# Exploring mutations in a nanobody designed against RimI

The target is the bacterial ribosomal protein S18 acetylase RimI: MDGVRLRAMTVDDAAPLSEAFARIGWHKPVELYQRYLAETSTGVRVCVVAEVAGELAGYVTLLWTSDYPPFREAGVPEVCDLNVLPHLRRRGVGAALLGAVEDAAGRRGGTVGLGVGLHPGYGAAQRLYTARGYLPDGRGAVRDHRPVAEGATVPLDDDTCLMLTRALGAHHP

The starting nanobody, numbered sequentially along its chain, is: QVQLQESGGGLVQPGGSLRLSCAASGTISDDNPMGWYRQAPGKERELVASILLDTITYYAESVEGRFTISRDNVKNTLYLQMNSLKPEDTAMYYCRDERSNSWGQGTQVTVSS

In silico complex, binder last:
């Protein structure tokens, strides 16, 4: 896609990212990005920003050691917080961001994982991940990094998700 | 604190080439984001190129196709290969460690006939 450019997140991005998402009513405080950057400084997280025509379009992070015990124990890094500004969707920004962190994960191992929400706001993300070969990890719904028990009642908010994995050998010739 | 030292600047004719180097005082890893910035007289400092994981490279539109950023993590050195130089590339060039927000002292590049 013409015009999509990827780069590292820097300290100069925290305020502009927070402001860009605030304009569409999403609460993404500056402190969130400052935490991501502190984690980057210790090698815990990789953070990638996308631009379109010089404007911020979205970001993604890759967490090398997942807080979800099955991923952590298997050495599966986790894609976190993939966000694209709505007016810049359908330009390949999400796929470009995801591809970058999949390539990063592939430098260390053969598998990458992520969690996807279950309410309708995650429908596009679910389709993107499925089209790229992500499959459920087989452990059902998860909340607070713990399995949701059969018969339990939980909110279908942003914290209840399905954990997916992808084999990265599919990228290589 | 990572300390950064740029070198390789100088005077060059239009169409010429230069290779800038930035030596880091400590070990850097491929997931440590690094960048080259420049500041021309009377202008604000601008990002010229950045690199993350050796595979995520970014270039300002004004230099794309002419400049190449790279690094050698064994030597702890960041590079900027500058080809097809133009008078508007004249600036002080700075290396930045985006992880620590550390800057070098800069190296002057002057493109003049």
């Amino acid at each position: 896609m013409d015009g999509v450019r990827l780069r590292a997140m820097t300290v100069d991005d925290a305020a502009p990212l927070s402001e860009a998402f605030a304009r569409i009513g999403w609460h993404k405080p500056v402190e969130l990005y400052q935490r991501y950057l502190a984690e980057t400084s210790t090698g815990v997280r990789v953070c990638v920003v996308a631009e379109v025509a010089g404007e911020l379009a979205g970001y993604v992070t890759l967490l090398w050691t997942s807080d979800y015990p099955p991923f952590r124990e298997a050495g599966v890094p986790e894609v976190c917080d993939l966000n694209v500004l709505p007016h810049l969707r359908r330009r390949g920004v999400g796929a470009a961001l995801l591809g970058a962190v999949e390539d990063a994960a592939g430098r260390r191992g053969g598998t990458v994982g992520l969690g996807v929400g279950l309410h309708p706001g995650y429908g596009a993300a679910q389709r993107l991940y499925t089209a790229r070969g992500y499959l459920p990890d087989g452990r059902g719904a998860v909340r607070d990094h713990r399995p949701v028990a059969e018969g339990a009642t939980v909110p279908l908010d942003d914290d209840t998700c399905l954990m997916l994995t992808r084999a990265l050998g599919a990228h290589h010739p | 604190q990572v300390q950064l030292q740029e070198s390789g600047g100088g005077l060059v004719q239009p169409g010429g080439s230069l290779r800038l180097s930035c030596a880091a005082s400590g070990t850097i890893s491929d997931d440590n984001p690094m960048g080259w910035y420049r500041q021309a007289p009377g202008k604000e400092r601008e990002l010229v190129a950045s690199i993350l994981l050796d595979t995520i490279t970014y270039y300002a539109e004004s230099v794309e196709g002419r400049f190449t950023i790279s690094r050698d993590n064994v030597k702890n050195t960041l590079y900027l290969q500058m080809n097809s130089l133009k008078p508007e590339d004249t600036a002080m060039y700075y290396c930045r460690d985006e992880r620590s927000n550390s800057w070098g002292q800069g190296t002057q590049v002057t493109v003049s006939s």

All structures here are computed, and each outcome reflects a prediction about the interface, not a measured affinity.

## Y58E and N101G

In the starting design, our first parent, CDR2 residue Tyr58 packs against the target's Arg5, Arg7 and Glu51, hydrogen-bonding to the last. Asn101 in CDR3 grazes target Val11. What do glutamate and glycine do here?

Result: Predicted binding is weaker, so the parent stays. Glu58 keeps only target Arg7, and Gly101 has no lasting contact. Binder Arg96 also loses its salt bridge to target Asp12. These losses may outweigh new contacts in CDR1.

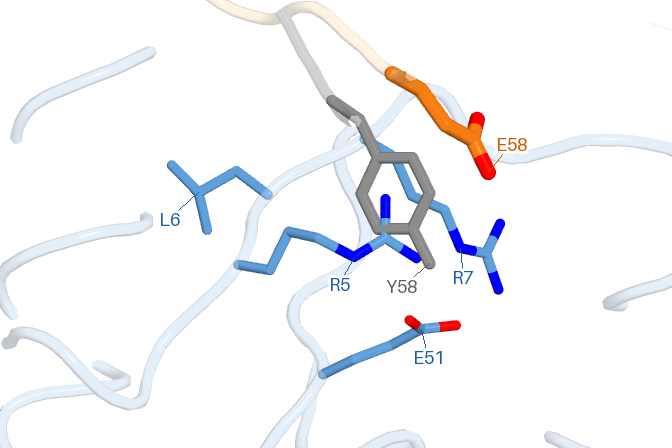
Y58E beside target Arg5, Leu6, Arg7 and Glu51, with the old side chain gray, the new one orange and target residues blue. Only one of the repeated predictions is pictured each time, with dashes for its possible hydrogen bonds; the text follows the consensus of the predictions, so the two can differ.

## E98L and N101G

The binder's Glu98, in CDR3, rests on target Thr10, while Asn101 skims target Val11. How does a less polar loop fare?

Result: The pair is predicted to impair binding greatly and is dropped. Leu98 still meets target Thr10, Gly101 has no steady partner, and binder Tyr58 leaves target Arg5. These small shifts do not explain so large a decline.

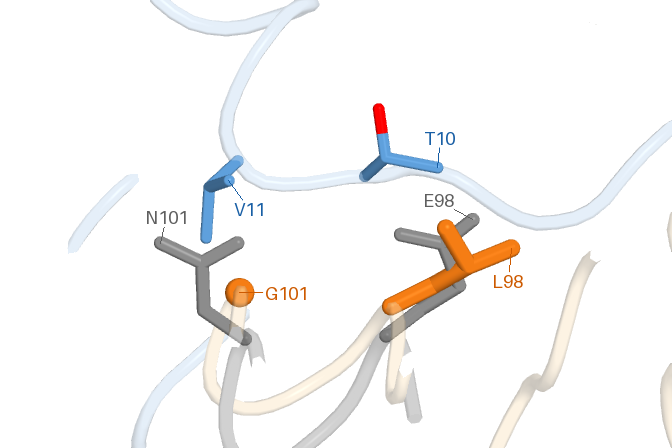
E98L and N101G with target Thr10 and Val11.

## D31E, T55H and R99N

Asp31 in CDR1 forms a salt bridge with target Arg108, and Thr55 in CDR2 brushes target Arg107. Arg99 in CDR3 lies against target Thr40 and Ser41, hydrogen-bonding to the serine's backbone. What follows from changing all three loops?

Result: Predicted binding is much weaker, and the parent stands. The candidate cannot be placed reliably on the target, so the cause is unresolved.

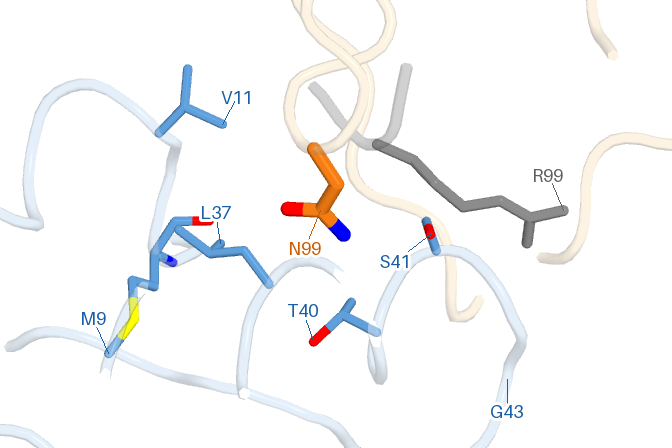
R99N with target Met9, Val11, Leu37, Thr40, Ser41 and Gly43.

## L53Q, Y58Q and E98N

Leu53 in CDR2 packs against the target's helical Ala104 and Arg107, with a backbone hydrogen bond to the arginine. Binder Tyr58 covers target Arg5, Arg7 and Glu51, and Glu98 meets target Thr10. How do three amides compare?

Result: They are predicted to impair binding severely and are discarded. No dependable pose emerges, perhaps because amides replace leucine and tyrosine packing poorly.

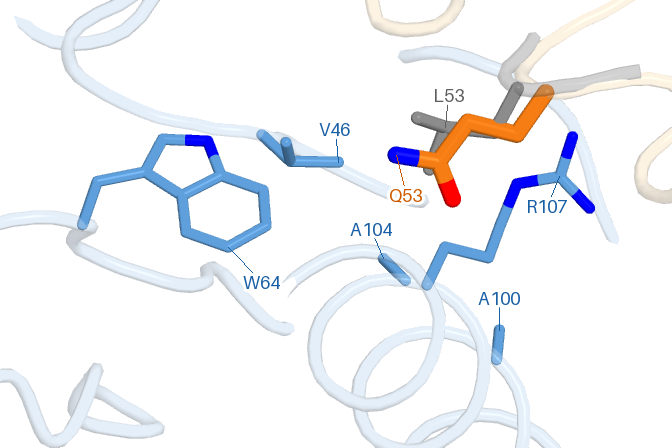
L53Q among target Val46, Trp64, Ala100, Ala104 and Arg107.

## L53D, Y58N and N101Y

Binder Leu53 sits against target Ala104 and Arg107, Tyr58 bonds to target Glu51, and Asn101 just reaches target Val11. What happens when the first two shrink and the third grows?

Result: Predicted binding is far weaker, leaving the parent in place. The pose is again uncertain. Aspartate could in principle pair with target Arg107, but burying its charge where leucine sat may be costly.

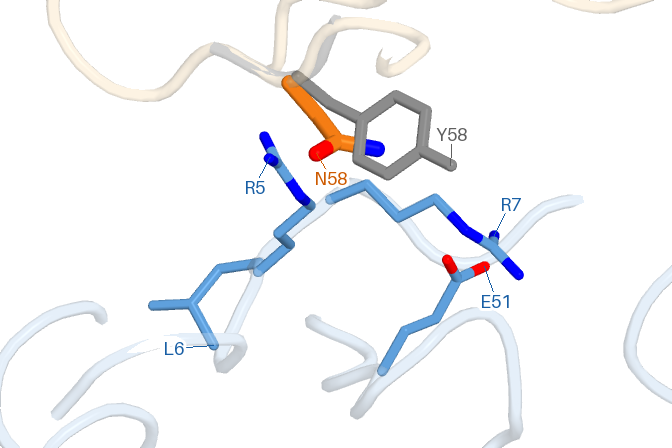
Y58N, laid onto the parent's pose, with target Arg5, Leu6, Arg7 and Glu51.

## Y58E and E98L

Binder Tyr58 spans target Arg5, Arg7 and Glu51, and Glu98 leans on target Thr10. What comes of removing a negative charge from CDR3 and adding one to CDR2?

Result: This combination is predicted to impair binding markedly and is not kept. Glu58 retains target Arg7 but lies near the like-charged Glu51, and Leu98 hardly reaches target Thr10. The salt bridge from binder Arg96 to target Asp12 disappears, which may contribute.

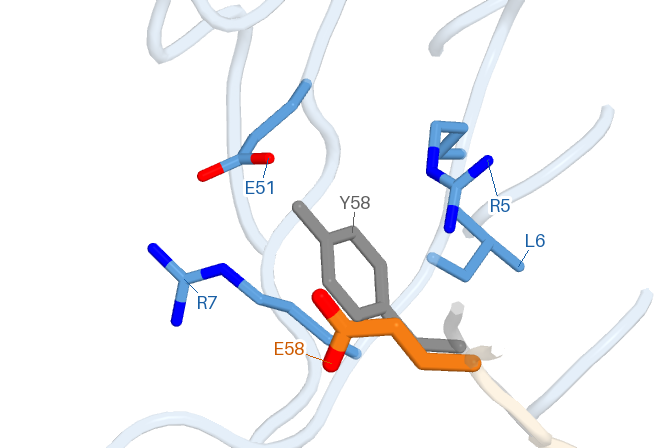
Y58E next to target Arg5, Leu6, Arg7 and Glu51.

## P33E and E98L

Pro33 in CDR1 nestles against target Ala8 and Thr40, and binder Glu98 touches target Thr10. How do glutamate at 33 and leucine at 98 affect the fit?

Result: Predicted binding is much weaker, with no trustworthy pose, and the parent remains. Proline restricts the backbone, so replacing it may loosen the loop.

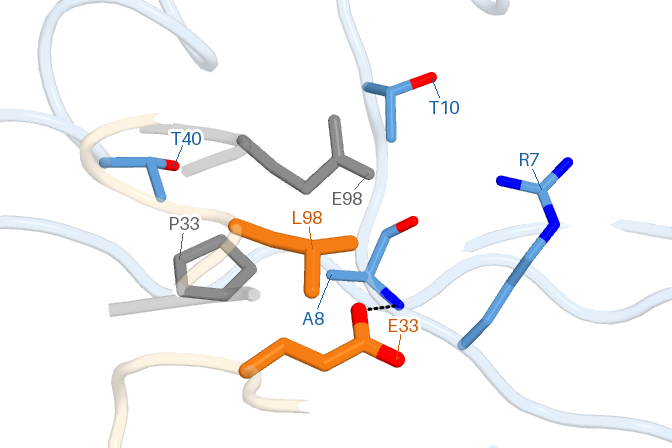
P33E and E98L with target Arg7, Ala8, Thr10 and Thr40.

## P33V and E98V

Binder Pro33 contacts target Ala8 and Thr40, and Glu98 contacts target Thr10. What about compact, nonpolar valine at both sites?

Result: The two valines are predicted to impair binding heavily and are set aside. Placement is once more unreliable. Proline's shape may matter more than hydrophobicity, although position 98 changes too.

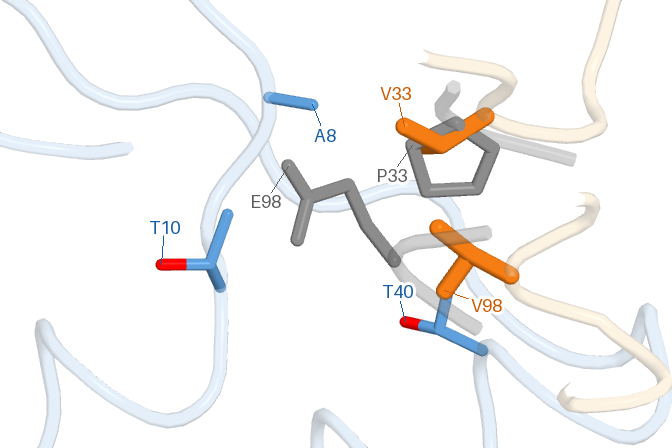
P33V and E98V with target Ala8, Thr10 and Thr40.

## E98L and R99A

Binder Glu98 lies on target Thr10, while Arg99 covers target Thr40 and Ser41 and bonds to the latter's backbone. What is the effect of removing both charges?

Result: Predicted binding is stronger, and this candidate becomes the parent. Leu98 and Ala99 preserve the packing without arginine's hydrogen bond. Binder Tyr37 gains a hydrogen bond to target Asp12, while Tyr58 releases target Arg5 and Glu51. Since E98L fares poorly in earlier combinations, it may need a smaller neighbor.

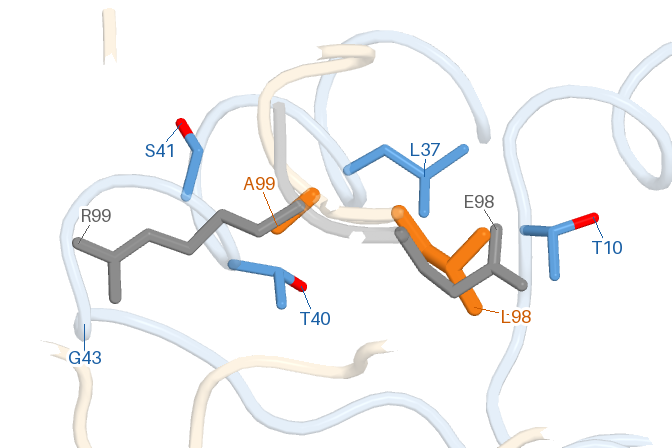
R99A and E98L with target Thr10, Leu37, Thr40, Ser41 and Gly43.

## D31N, L52I and R96L

Binder Asp31 now touches target Val46, hydrogen-bonds to Trp64 and pairs with Arg108. Leu52 in CDR2 packs on target Ala8 and Val46, and Arg96 in CDR3 pairs with target Asp12. How does removing these two charges and reshaping the leucine turn out?

Result: Predicted binding is far weaker, so the parent is retained. Asn31 hydrogen-bonds to target Trp64 and the Arg45 backbone, Ile52 keeps only target Ala8, and Leu96 has no stable partner. Losing both salt bridges is a likely cause.

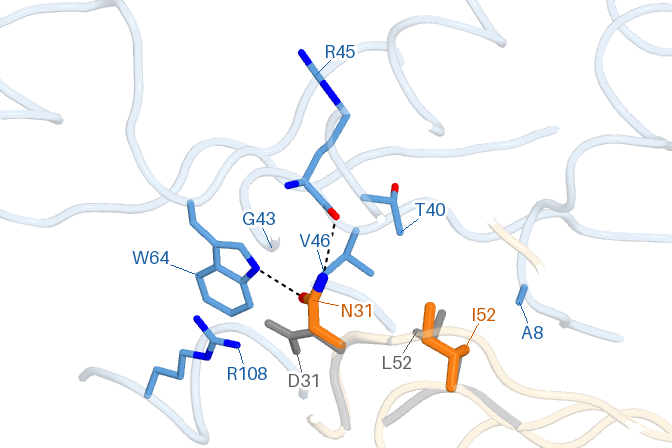
D31N and L52I with target Ala8, Thr40, Gly43, Arg45, Val46, Trp64 and Arg108.

## P33E, Y58D and A99R

In this parent, Pro33 meets target Thr40, Tyr58 meets target Arg7, and Ala99 meets target Thr40 and Ser41. What do three charged replacements bring?

Result: They are predicted to impair binding sharply and go no further. No convincing pose is found, as with the earlier replacements of binder Pro33, though blame cannot be assigned to one mutation.

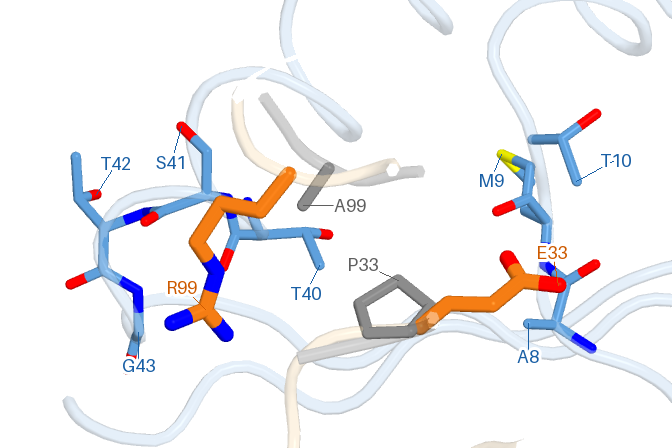
A99R and P33E, laid onto the parent's pose, with target Ala8, Met9, Thr10, Thr40, Ser41, Thr42 and Gly43.

## Y59R and R96N

Tyr59 in CDR2 grazes target Arg5, and binder Arg96 bridges to target Asp12. What if the positive charge moves from 96 to 59?

Result: Predicted binding is weaker, and the parent holds. Arg59 gains a backbone hydrogen bond to target Arg5, but both Asn96 and binder Tyr37 lose their links to target Asp12. That aspartate probably benefits from a positive partner.

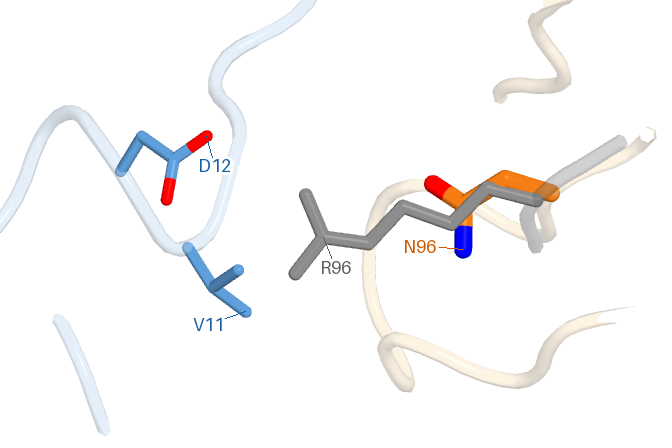
R96N with target Val11 and Asp12.

## I56D and Y58N

Ile56 in CDR2 packs against the target's strand residues Leu6, Arg7 and Val48, and binder Tyr58 also touches that arginine. How does this surface respond to short polar side chains?

Result: The pair is predicted to impair binding greatly and is abandoned. The pose is uncertain, plausibly because aspartate suits a leucine and valine patch poorly.

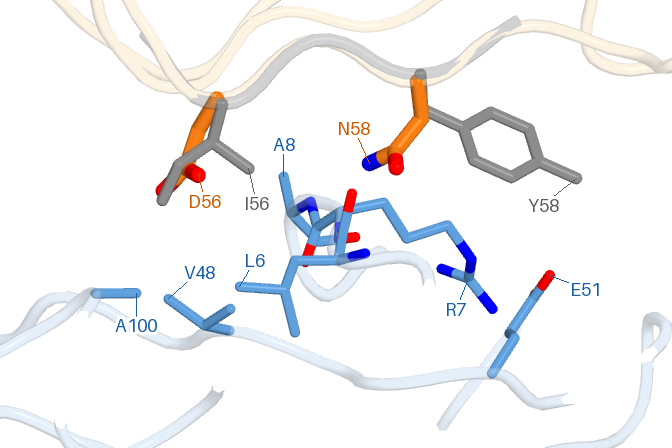
I56D and Y58N, laid onto the parent's pose, with target Leu6, Arg7, Ala8, Val48, Glu51 and Ala100.

## D30E, Y58R and A99V

Asp30 in CDR1 forms a salt bridge with target Arg107. Binder Tyr58 rests on target Arg7, and Ala99 on target Thr40 and Ser41. Where do these substitutions leave binding?

Result: Predicted binding is essentially unchanged, so the parent continues. Glu30 loses the salt bridge. Arg58 gains one with target Glu51 but approaches the positive Arg5 and Arg7, and Val99 additionally reaches target Leu37. Gains and losses may cancel.

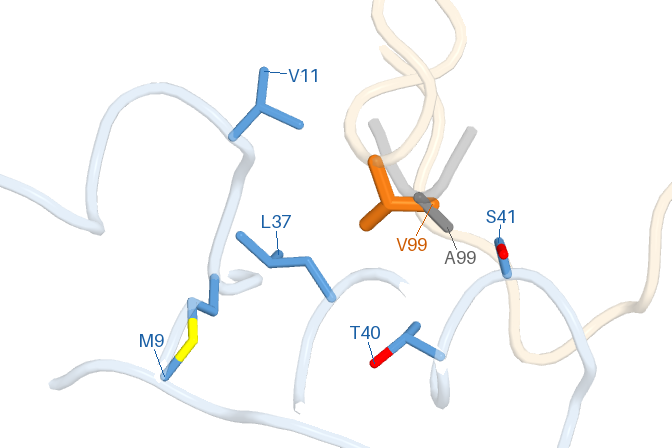
A99V with target Met9, Val11, Leu37, Thr40 and Ser41.

## N32I and Y58E

Asn32 in CDR1 only skims target Thr40 and Ser41, and binder Tyr58 lies against target Arg7. How do isoleucine and glutamate perform here?

Result: The pair is predicted to improve binding, and both mutations enter the parent. Ile32 packs on target Ser41, and binder Asn101 settles against target Val11. Glu58 keeps target Arg7 despite the nearby negative Glu51. The added packing may help, and tyrosine may be easier to replace now that its Glu51 bond is already gone.

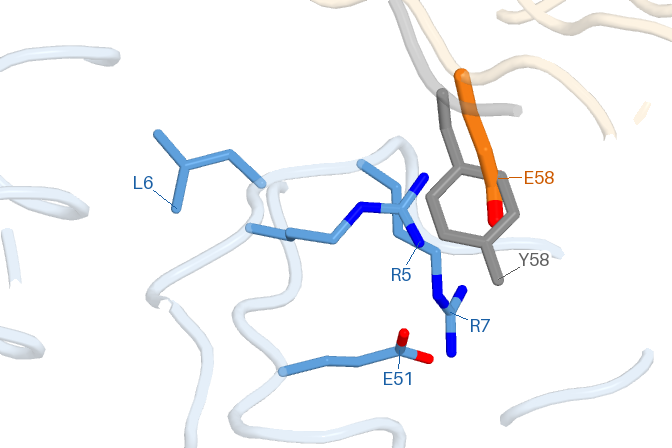
Y58E alongside target Arg5, Leu6, Arg7 and Glu51.

## D30R, S100T and N101G

Binder Asp30 pairs with target Arg107. In CDR3, Ser100 brushes target Val11 and Ser41, and Asn101 packs on that valine. What does a charge reversal do alongside two CDR3 changes?

Result: Predicted binding is stronger, and all three mutations carry forward. Arg30 sits near the like-charged target Arg107, while Thr100 and Gly101 touch the target only lightly. The contacts do not account for the gain, but the old salt bridge appears dispensable.

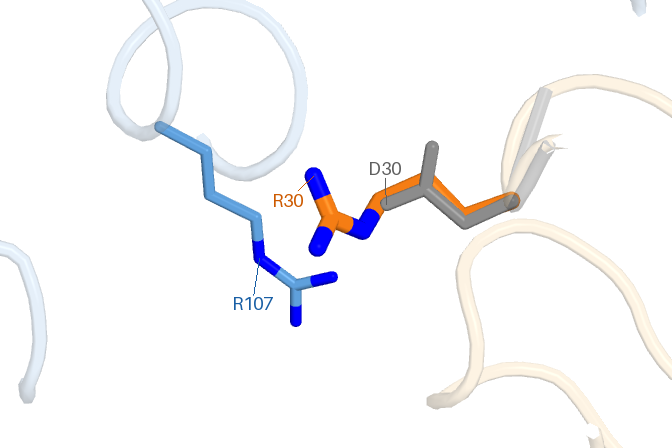
D30R with target Arg107.

## L52V and L53Y

Binder Leu52 packs against target Ala8 and Val46. Leu53 meets target Val46 and Ala104, and its backbone bonds to Arg107. What happens if one shrinks and the other grows?

Result: Predicted binding is much weaker, and the parent is kept. Val52 retains only target Ala8. Tyr53 packs on target Trp64, Ala104 and Arg107 and bonds to the Ala104 backbone, but loses the backbone bond to Arg107. Neither residue covers target Val46, which may explain the decline.

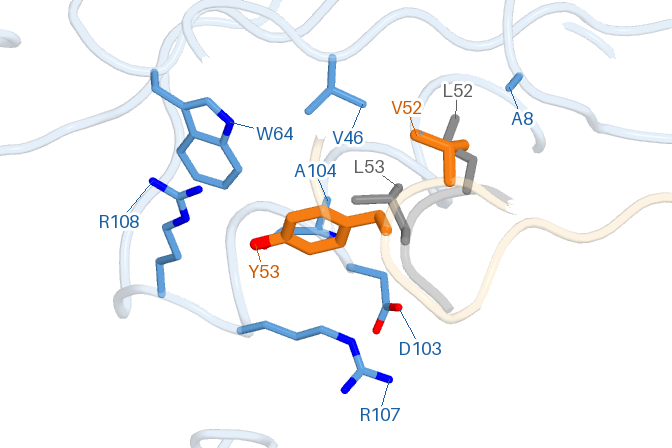
L53Y and L52V with target Ala8, Val46, Trp64, Asp103, Ala104, Arg107 and Arg108.

## What this target wants from a binder

The best design carries D30R, N32I, Y58E, E98L, R99A, S100T and N101G. Its pose is confident, and its predicted binding is far stronger than the starting nanobody's.

Its sequence is: QVQLQESGGGLVQPGGSLRLSCAASGTISRDIPMGWYRQAPGKERELVASILLDTITEYAESVEGRFTISRDNVKNTLYLQMNSLKPEDTAMYYCRDLATGSWGQGTQVTVSS

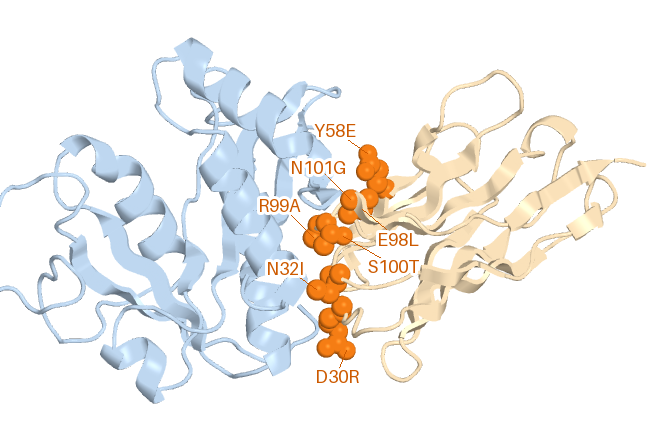
The final complex, with the target pale blue, the binder pale orange and side chains that differ from the start as orange spheres.

Every candidate combines mutations, so lessons about single positions are inferences. The predictions favor an aliphatic core: binder Leu52 and Leu53 over target Ala8, Val46 and Ala104, and Ile56 against target Leu6, Arg7 and Val48. They also favor two salt bridges, from binder Asp31 to target Arg108 and from binder Arg96 to target Asp12.

Around target Thr40 and Ser41, the predictions favor compact nonpolar binder residues: Ile32, Pro33 and Ala99. With Ala99 present, binder Leu98 fits against target Thr10, and in the final design it shares a backbone hydrogen bond with target Val11. Binder positions 30, 58 and 101 appear more tolerant, depending on the surrounding sequence.

The changes to avoid, by these predictions, are replacing binder Pro33, making the CDR2 core polar, resizing its leucines, and removing the charges at 31 and 96.